# Designing a minibinder against dynein light chain

Target, dynein light chain from Brassica cretica (possibly a single domain of the protein): MNSTSLNDPHNNRQPRQLPPPPFQRELIIYRKNEVRNAQKKIADQNLKISVRVATEAAESAALDGKTFCIIQLDVGLDAAAVREAVSKVVEKKGMSIMMFSTDEIANKAVVCTGDQATRRH

Starting design, a 65-residue minibinder: GIRIMLIKVYPTEEAKEDFKKLKSIIKKAIRKGEELQGKMTFEEIVEDFLREVKENVPVKITIKN

The predicted pose of the binder on its target:
Amino acid sequence: MNSTSLNDPHNNRQPRQLPPPPFQRELIIYRKNEVRNAQKKIADQNLKISVRVATEAAESAALDGKTFCIIQLDVGLDAAAVREAVSKVVEKKGMSIMMFSTDEIANKAVVCTGDQATRRH
Amino acid sequence: GIRIMLIKVYPTEEAKEDFKKLKSIIKKAIRKGEELQGKMTFEEIVEDFLREVKENVPVKITIKN
Repeated sequence: MNSTSLNDPHNNRQPRQLPPPPFQRELIIYRKNEVRNAQKKIADQNLKISVRVATEAAESAALDGKTFCIIQLDVGLDAAAVREAVSKVVEKKGMSIMMFSTDEIANKAVVCTGDQATRRH
Repeated sequence: GIRIMLIKVYPTEEAKEDFKKLKSIIKKAIRKGEELQGKMTFEEIVEDFLREVKENVPVKITIKN
């Protein structure tokens, strides 16, 4: 039994991973770390969704004989996910793409475009 | 080289009505991409989108390259 300061006698699933917070300052730091970890997990999920959706749309557009595609995602205002998905499509498929994502609660949008630059002199 | 433009479109006031205009402009850009391949270039559609937003939506636009 982890009878350290983290645990009640009911053997909760957290006793060995998290010490009890000793001071309010340390509690604040602990809560900030939990929030940061959750935000990172959400960002990682948005990234995977954005890349998958954009790649599938670009592949479908290419099969239809299109040279660019313009699509909307559902990742809120996660600009990094949208930007990464655009970059992947341009780099890997050579297709120009414009992607939108909106936040209906905040009434805001992010837009990202990508294309291959023409040769310059 | 790859050119990427990230644009944040944040309406400043009357957000619900301005956001409806923005969504309509987004929908137009998507339809142009679906229906006007060969008649409009990608650059023309992007330019039309930016112009319509600037002209019709009181927004703060932040562009990052």

In the starting model, the binder's first strand paired with the target strand running from Ala109 to Asp115. Its two helices covered a largely hydrophobic sheet face that included target Phe68, Ile70, Met98 and Phe100. All structures and binding effects described here were computed, and none was measured in a laboratory. Each round made replacements in the incumbent, the best design up to that point.

## The paired strand and the first helix

Round 1 combined Ile7→Tyr, Tyr10→His and Ala29→Thr. These binder residues had touched target Val111, Lys108 and Phe100, respectively. Predicted affinity was essentially unchanged, and the starting design stayed. Tyr7 and His10 kept the old contacts, while Thr29 also reached target Ile70 and Met98, with no net benefit.

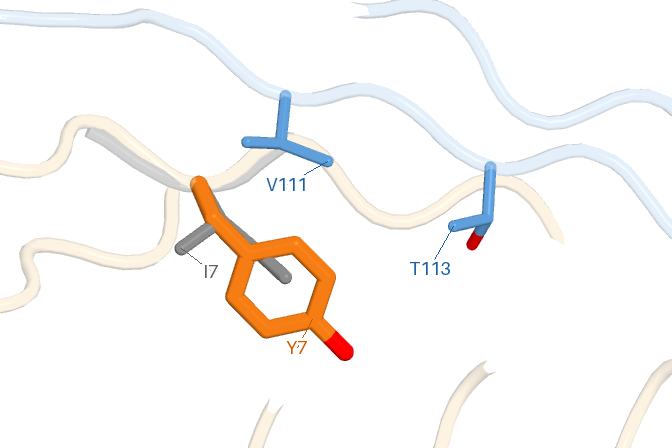
Ile7→Tyr beside target Val111 and Thr113, with the old side chain gray, the new one orange and target residues blue. Throughout, dashed lines are the polar contacts of just the one model drawn; some don't hold up in repeat predictions, and the text doesn't count them.

Round 2 tried Leu22→Met, at a helix position that only grazed target Ala109. The prediction was a tie, so the leucine remained. Methionine settled more fully against Ala109, but so small a surface probably offered little to bury.

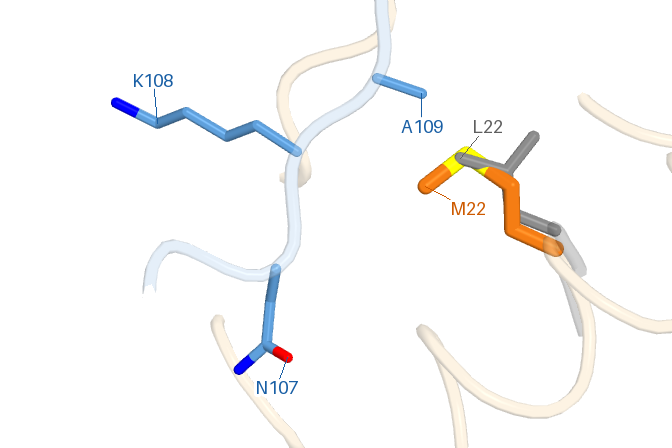
Leu22→Met with target Asn107, Lys108 and Ala109.

Round 3 brought Ile2→Phe, Phe19→Tyr and Ile30→Met. Ile2 had rested against target Val90 and Glu91, Phe19 against Thr102, Glu104, Asn107 and Lys108, and Ile30 against Ile70 and Phe100. The set was expected neither to help nor to hurt, and was dropped. Phe2 kept the same partners, Tyr19 hydrogen-bonded to Glu104 but left Thr102, and Met30 extended to Ile71 and Gln72.

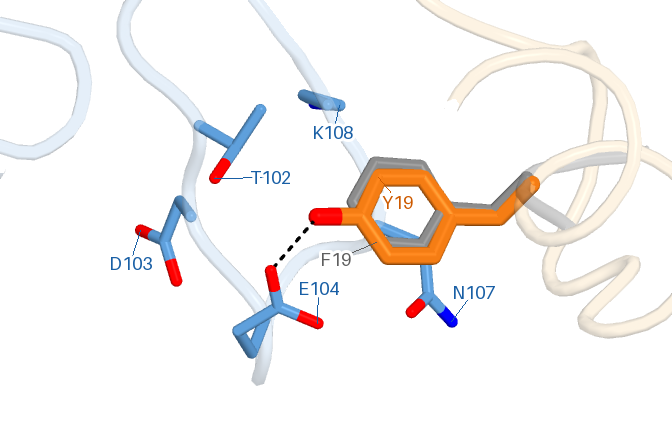
Phe19→Tyr with target Thr102, Asp103, Glu104, Asn107 and Lys108.

In round 4, Glu14→Pro altered a binder loop residue with no lasting target contact. It came out ahead in the prediction and became the incumbent. Proline made no steady contact either, so contacts did not explain the gain. Its ring may have stiffened the loop leading into the first helix.

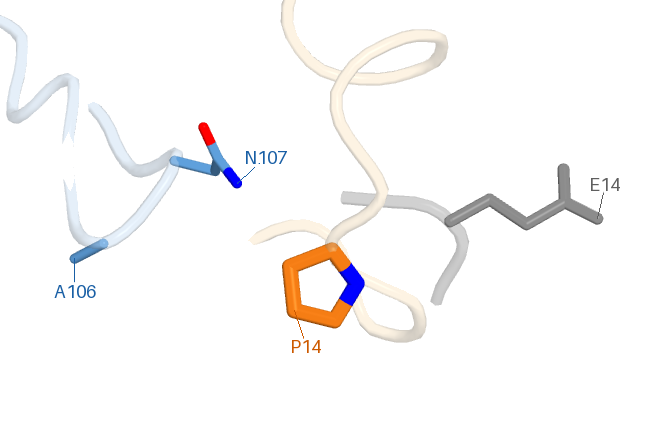
Glu14→Pro near target Ala106 and Asn107, with the old binder overlaid on the new pose.

Round 5 made Ile7→Val, where isoleucine had met target Val111 through both backbone and side chain. Predicted affinity held level, and Ile7 stayed. Valine lost the side-chain contact but kept the backbone hydrogen bond. Together with the earlier tyrosine, this suggested that strand pairing mattered more here than side-chain size.

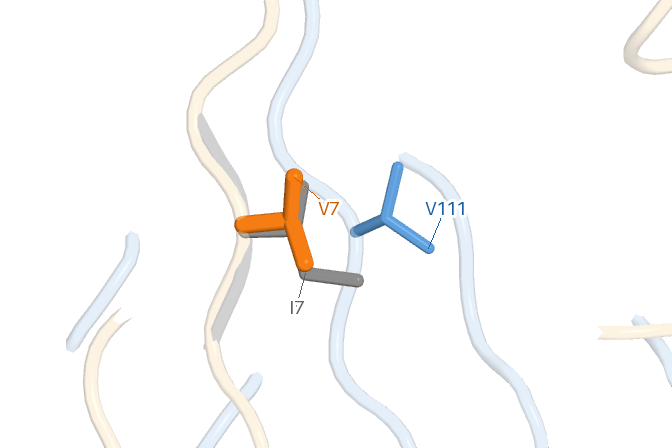
Ile7→Val with target Val111.

## The sheet face and its rim

Round 6 joined Leu22→Ile, Gln37→Thr and Phe42→Ser. Leu22 had brushed target Ala109. Gln37 had lain against Lys66 and Phe68 and hydrogen-bonded to the backbone of Thr67 and Phe68, while Phe42 had spanned Phe68, Ser96, Ile97, Met98, Thr113 and Asp115. The variant was expected to be a weaker binder and was discarded. Ile22 and Thr37 made no steady contacts, and Ser42 retained only Phe68. This round could not apportion the loss among them.

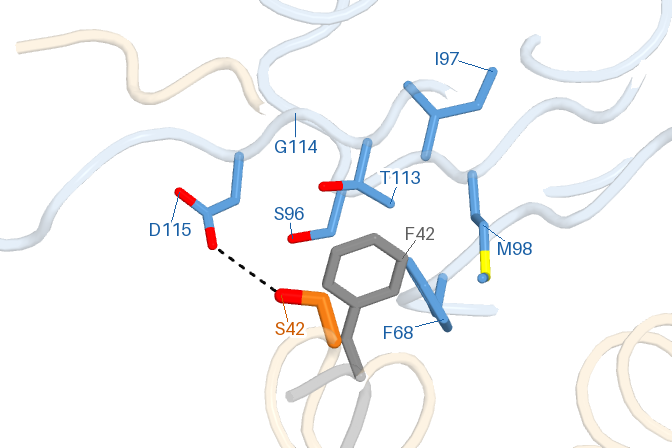
Phe42→Ser with target Phe68, Ser96, Ile97, Met98, Thr113 and Asp115.

Round 7 took Ile30→Met alone, at a position then touching target Ile70, Ile71 and Phe100. The two designs finished even in the prediction, and the incumbent stood. Methionine added Gln72, and binder Glu34 formed a salt bridge with target Lys66. Either hydrophobic side chain apparently covered this patch adequately.

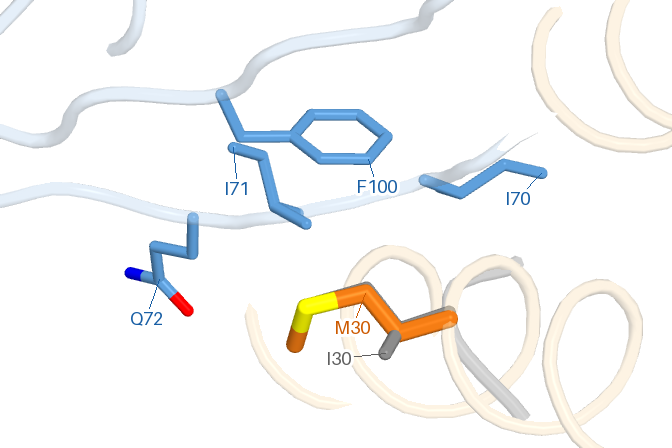
Ile30→Met with target Ile70, Ile71, Gln72 and Phe100.

Round 8 shortened a first-helix side chain that had no steady hold on the target, through Glu35→Asp. Predicted affinity was higher, and the replacement was carried forward. Aspartate also stayed clear of the target. Contacts gave no explanation, though an effect on the binder's own conformation was possible.

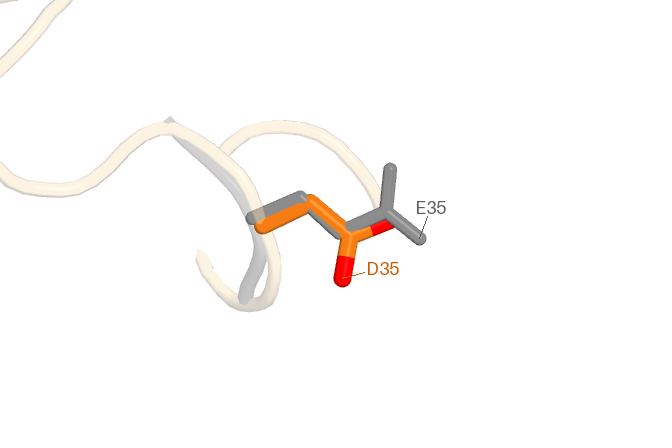
Glu35→Asp, with no target residue near enough to draw.

Round 9 comprised Arg3→Gly, Ile7→Arg and Gln37→Asn. Arg3 and Ile7 had paired with the backbone of target Asp115 and Val111, and Gln37 had bonded to that of Thr67 and Phe68. The trio came out behind in the prediction and was set aside. Both strand pairings survived, but the shorter Asn37 lost the Thr67 bond, and binder Phe49 left target Val111. Lost reach, a floppier strand or a charge beside Val111 could each have contributed.

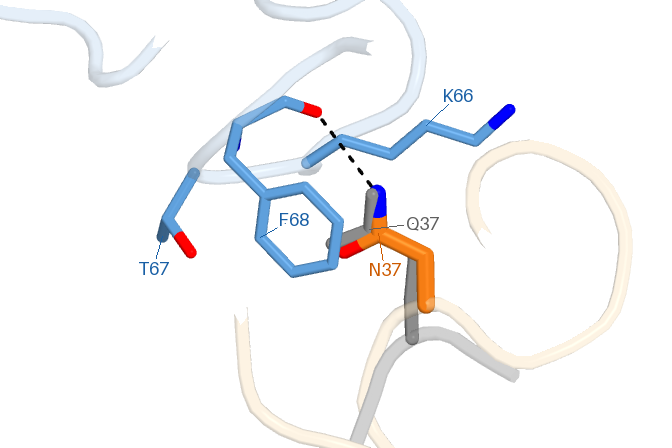
Gln37→Asn with target Lys66, Thr67 and Phe68.

## The strand ends and the helices

Round 10 tested Pro11→Ile at the end of the binder's first strand, where proline had leaned on target Lys108. Predicted affinity was much lower, so Pro11 remained. Isoleucine touched Asn107 instead, without a backbone hydrogen bond. In this setting, proline's rigidity may have been given up with nothing to compensate.

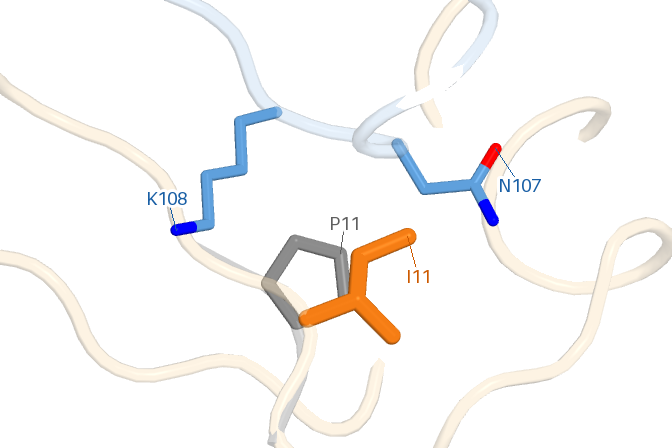
Pro11→Ile with target Asn107 and Lys108.

Round 11 introduced Glu47→Ser, at a second-helix position lacking steady target contacts. The prediction hardly moved, and the replacement was not kept. Serine likewise found no partner, consistent with a position outside the interface.

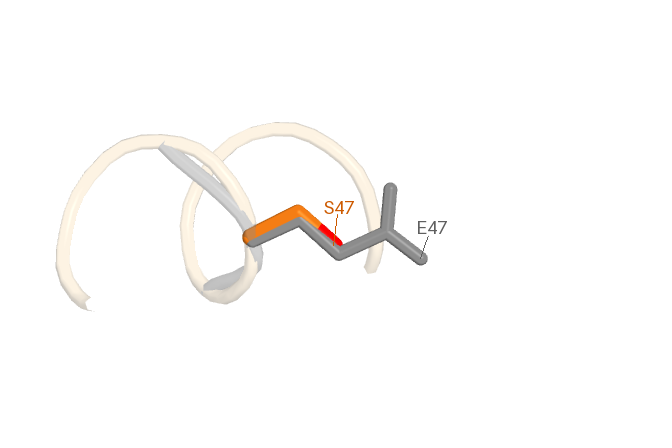
Glu47→Ser, with no target residue within drawing range.

Round 12 grouped Gly1→Asp, Ile4→Tyr and Thr41→Phe. Gly1 had no stable contact by then, Ile4 sat against target Arg83 and Ser87, and Thr41 skimmed Phe68. Together they were expected to hurt, and the incumbent stayed. Tyr4 added Val86, Gly114 and a hydrogen bond to Ser87, whereas Phe41 made no steady contact. Asp1 lay near target Asp115, so charge repulsion was one possible cost, though no replacement was isolated.

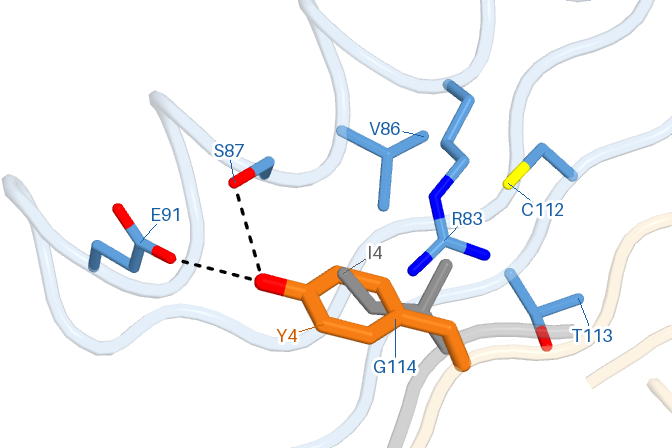
Ile4→Tyr with target Arg83, Val86, Ser87, Glu91 and Cys112 to Gly114.

Round 13 applied Phe42→Ser by itself, at the ring spanning target Phe68, Ser96, Ile97, Met98, Thr113 and Asp115. The variant fell far behind in the prediction and was rejected. Again serine reached only Phe68. A small polar group probably left this hydrophobic surface poorly covered, which could have sufficed to explain round 6.

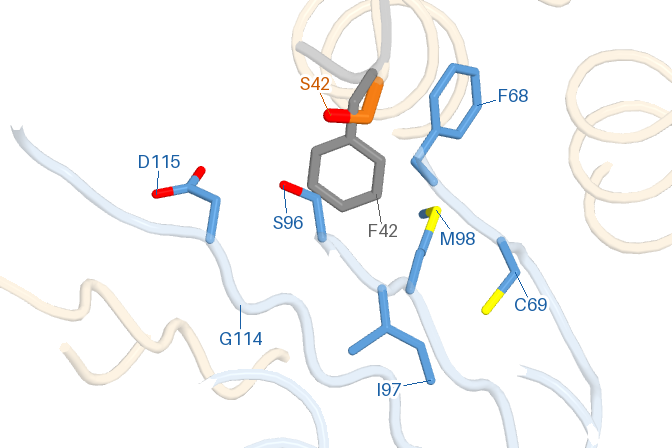
Phe42→Ser with target Phe68, Cys69, Ser96, Ile97, Met98 and Asp115.

In round 14, Tyr10→Glu replaced a ring that lay along target Lys108. This was expected to weaken binding, so tyrosine stayed. Glutamate kept the contact and even formed a salt bridge to the lysine. An exposed charge pair may have been worth less than a ring against the lysine's hydrocarbon stem, which fitted the tolerance of histidine in round 1.

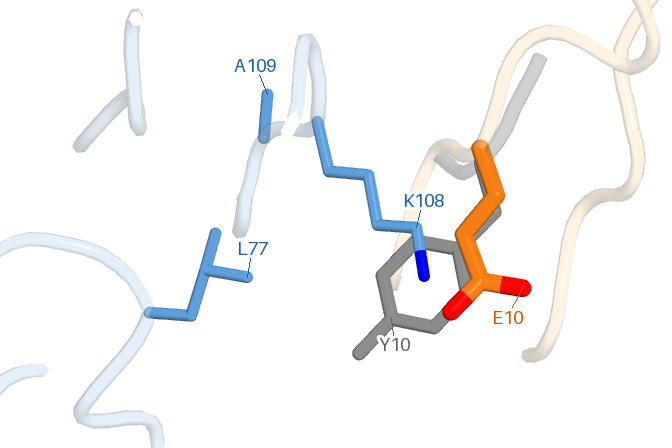
Tyr10→Glu with target Leu77, Lys108 and Ala109.

Round 15 combined Pro11→Ile, Asp18→Asn and Lys23→Gln. Pro11 had touched target Lys108, Asp18 had no steady partner, and Lys23 had formed a salt bridge with Glu104. Predicted affinity rose, and all three entered the incumbent. Ile11 now made a backbone hydrogen bond with Asn107, extending the strand pairing. Gln23 hydrogen-bonded to Gln72 and Thr102, while Asn18 remained unengaged. Binder Phe19 shifted from Asn107 and Lys108 toward Asp103.

Since Pro11→Ile alone had been very costly in the prediction, its effect evidently depended on its companions. Perhaps they repositioned the helix and let isoleucine use the backbone NH that proline lacks, but neither was tested separately.

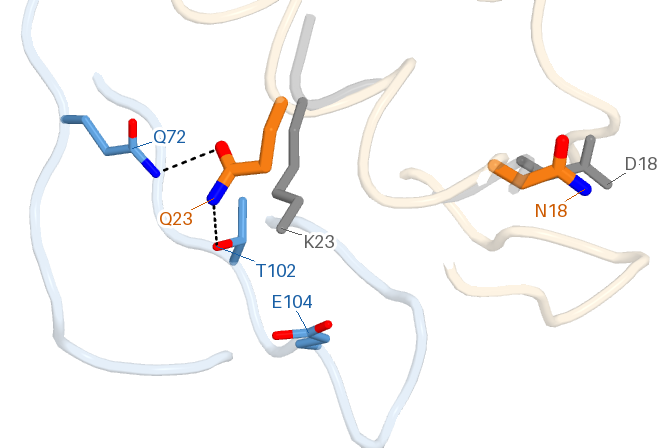
Lys23→Gln and Asp18→Asn with target Gln72, Thr102 and Glu104.

## Along the strand and back to the rim

Round 16 made Ile2→Gln, Val9→Lys and Ile11→Lys. Ile2 had covered target Val90 and Glu91, while Val9 and Ile11 had paired with the backbone of Ala109 and Asn107. The result was expected to be a much weaker binder and was not retained. Neither lysine held a steady contact, and Gln2 moved to Arg83, Val86, Ser87 and Cys112.

The strand had slipped out of register: binder Gly1 and Arg3 now paired with target Asp115 and Thr113, formerly the partners of Arg3 and Met5. Losing the branched hydrophobic residues probably allowed the slip, although their individual shares were unknown.

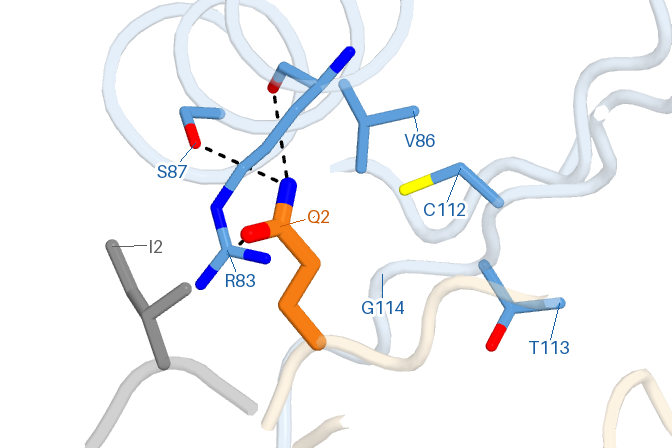
Ile2→Gln with target Arg83, Val86, Ser87 and Cys112 to Gly114, with the old binder overlaid on the new pose.

Round 17 tried Glu34→Leu, where the binder's glutamate had only glancing contact with target Lys66. Predicted affinity stayed about the same, and the incumbent was kept. Leucine's contact was just as slight, suggesting that this rim position contributed little.

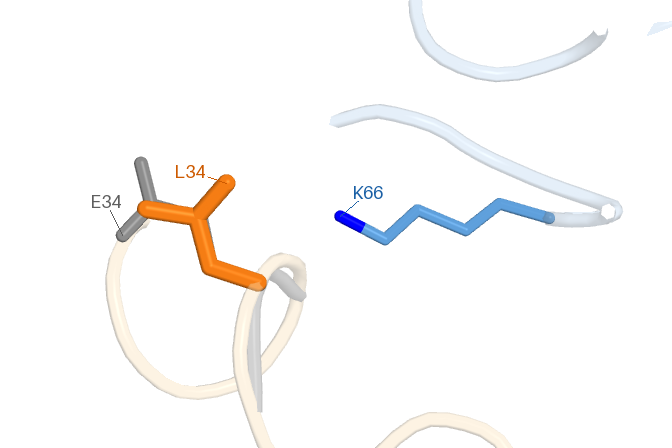
Glu34→Leu with target Lys66.

## The whole interface

The best design came from round 15 and carried Pro11→Ile, Glu14→Pro, Asp18→Asn, Lys23→Gln and Glu35→Asp. It finished far ahead of the start in the prediction, with a confidently modelled interface.

Final design: GIRIMLIKVYITEPAKENFKKLQSIIKKAIRKGEDLQGKMTFEEIVEDFLREVKENVPVKITIKN

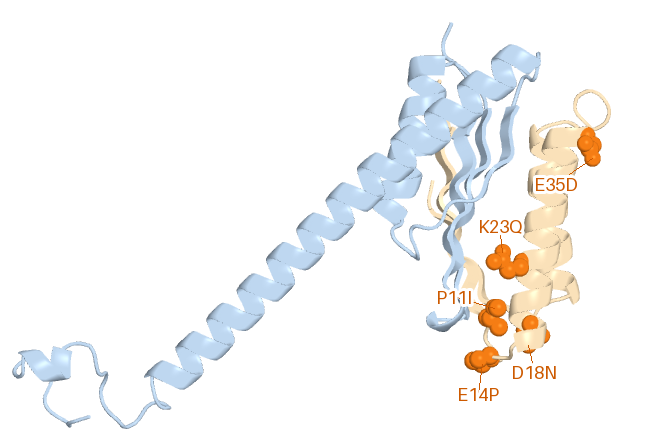
The final complex, with the target pale blue, the binder pale orange and side chains that differ from the start as orange spheres.

The predictions favored a strand held in register, with binder positions 3, 5, 7, 9 and 11 paired to target Asp115, Thr113, Val111, Ala109 and Asn107. Branched hydrophobic residues at 2, 9 and 11 suited this arrangement, as did a ring at 10, while position 7 tolerated different sizes. On the sheet face, the clearest preference was for a large hydrophobic side chain at 42, where phenylalanine worked alongside Ile26, Ile30, Ile45, Val46 and Phe49.

At the rim, the favored design used glutamines at 23 and 37 for hydrogen bonds, and Ile11 was favored only together with Asn18 and Gln23. Pro14 and Asp35 helped in the prediction without steady target contacts. The predictions argued against serine at 42, glutamate at 10, and the combined loss of hydrophobic residues at 2, 9 and 11. They also gave no reason to expect that an extra contact or salt bridge would strengthen binding by itself.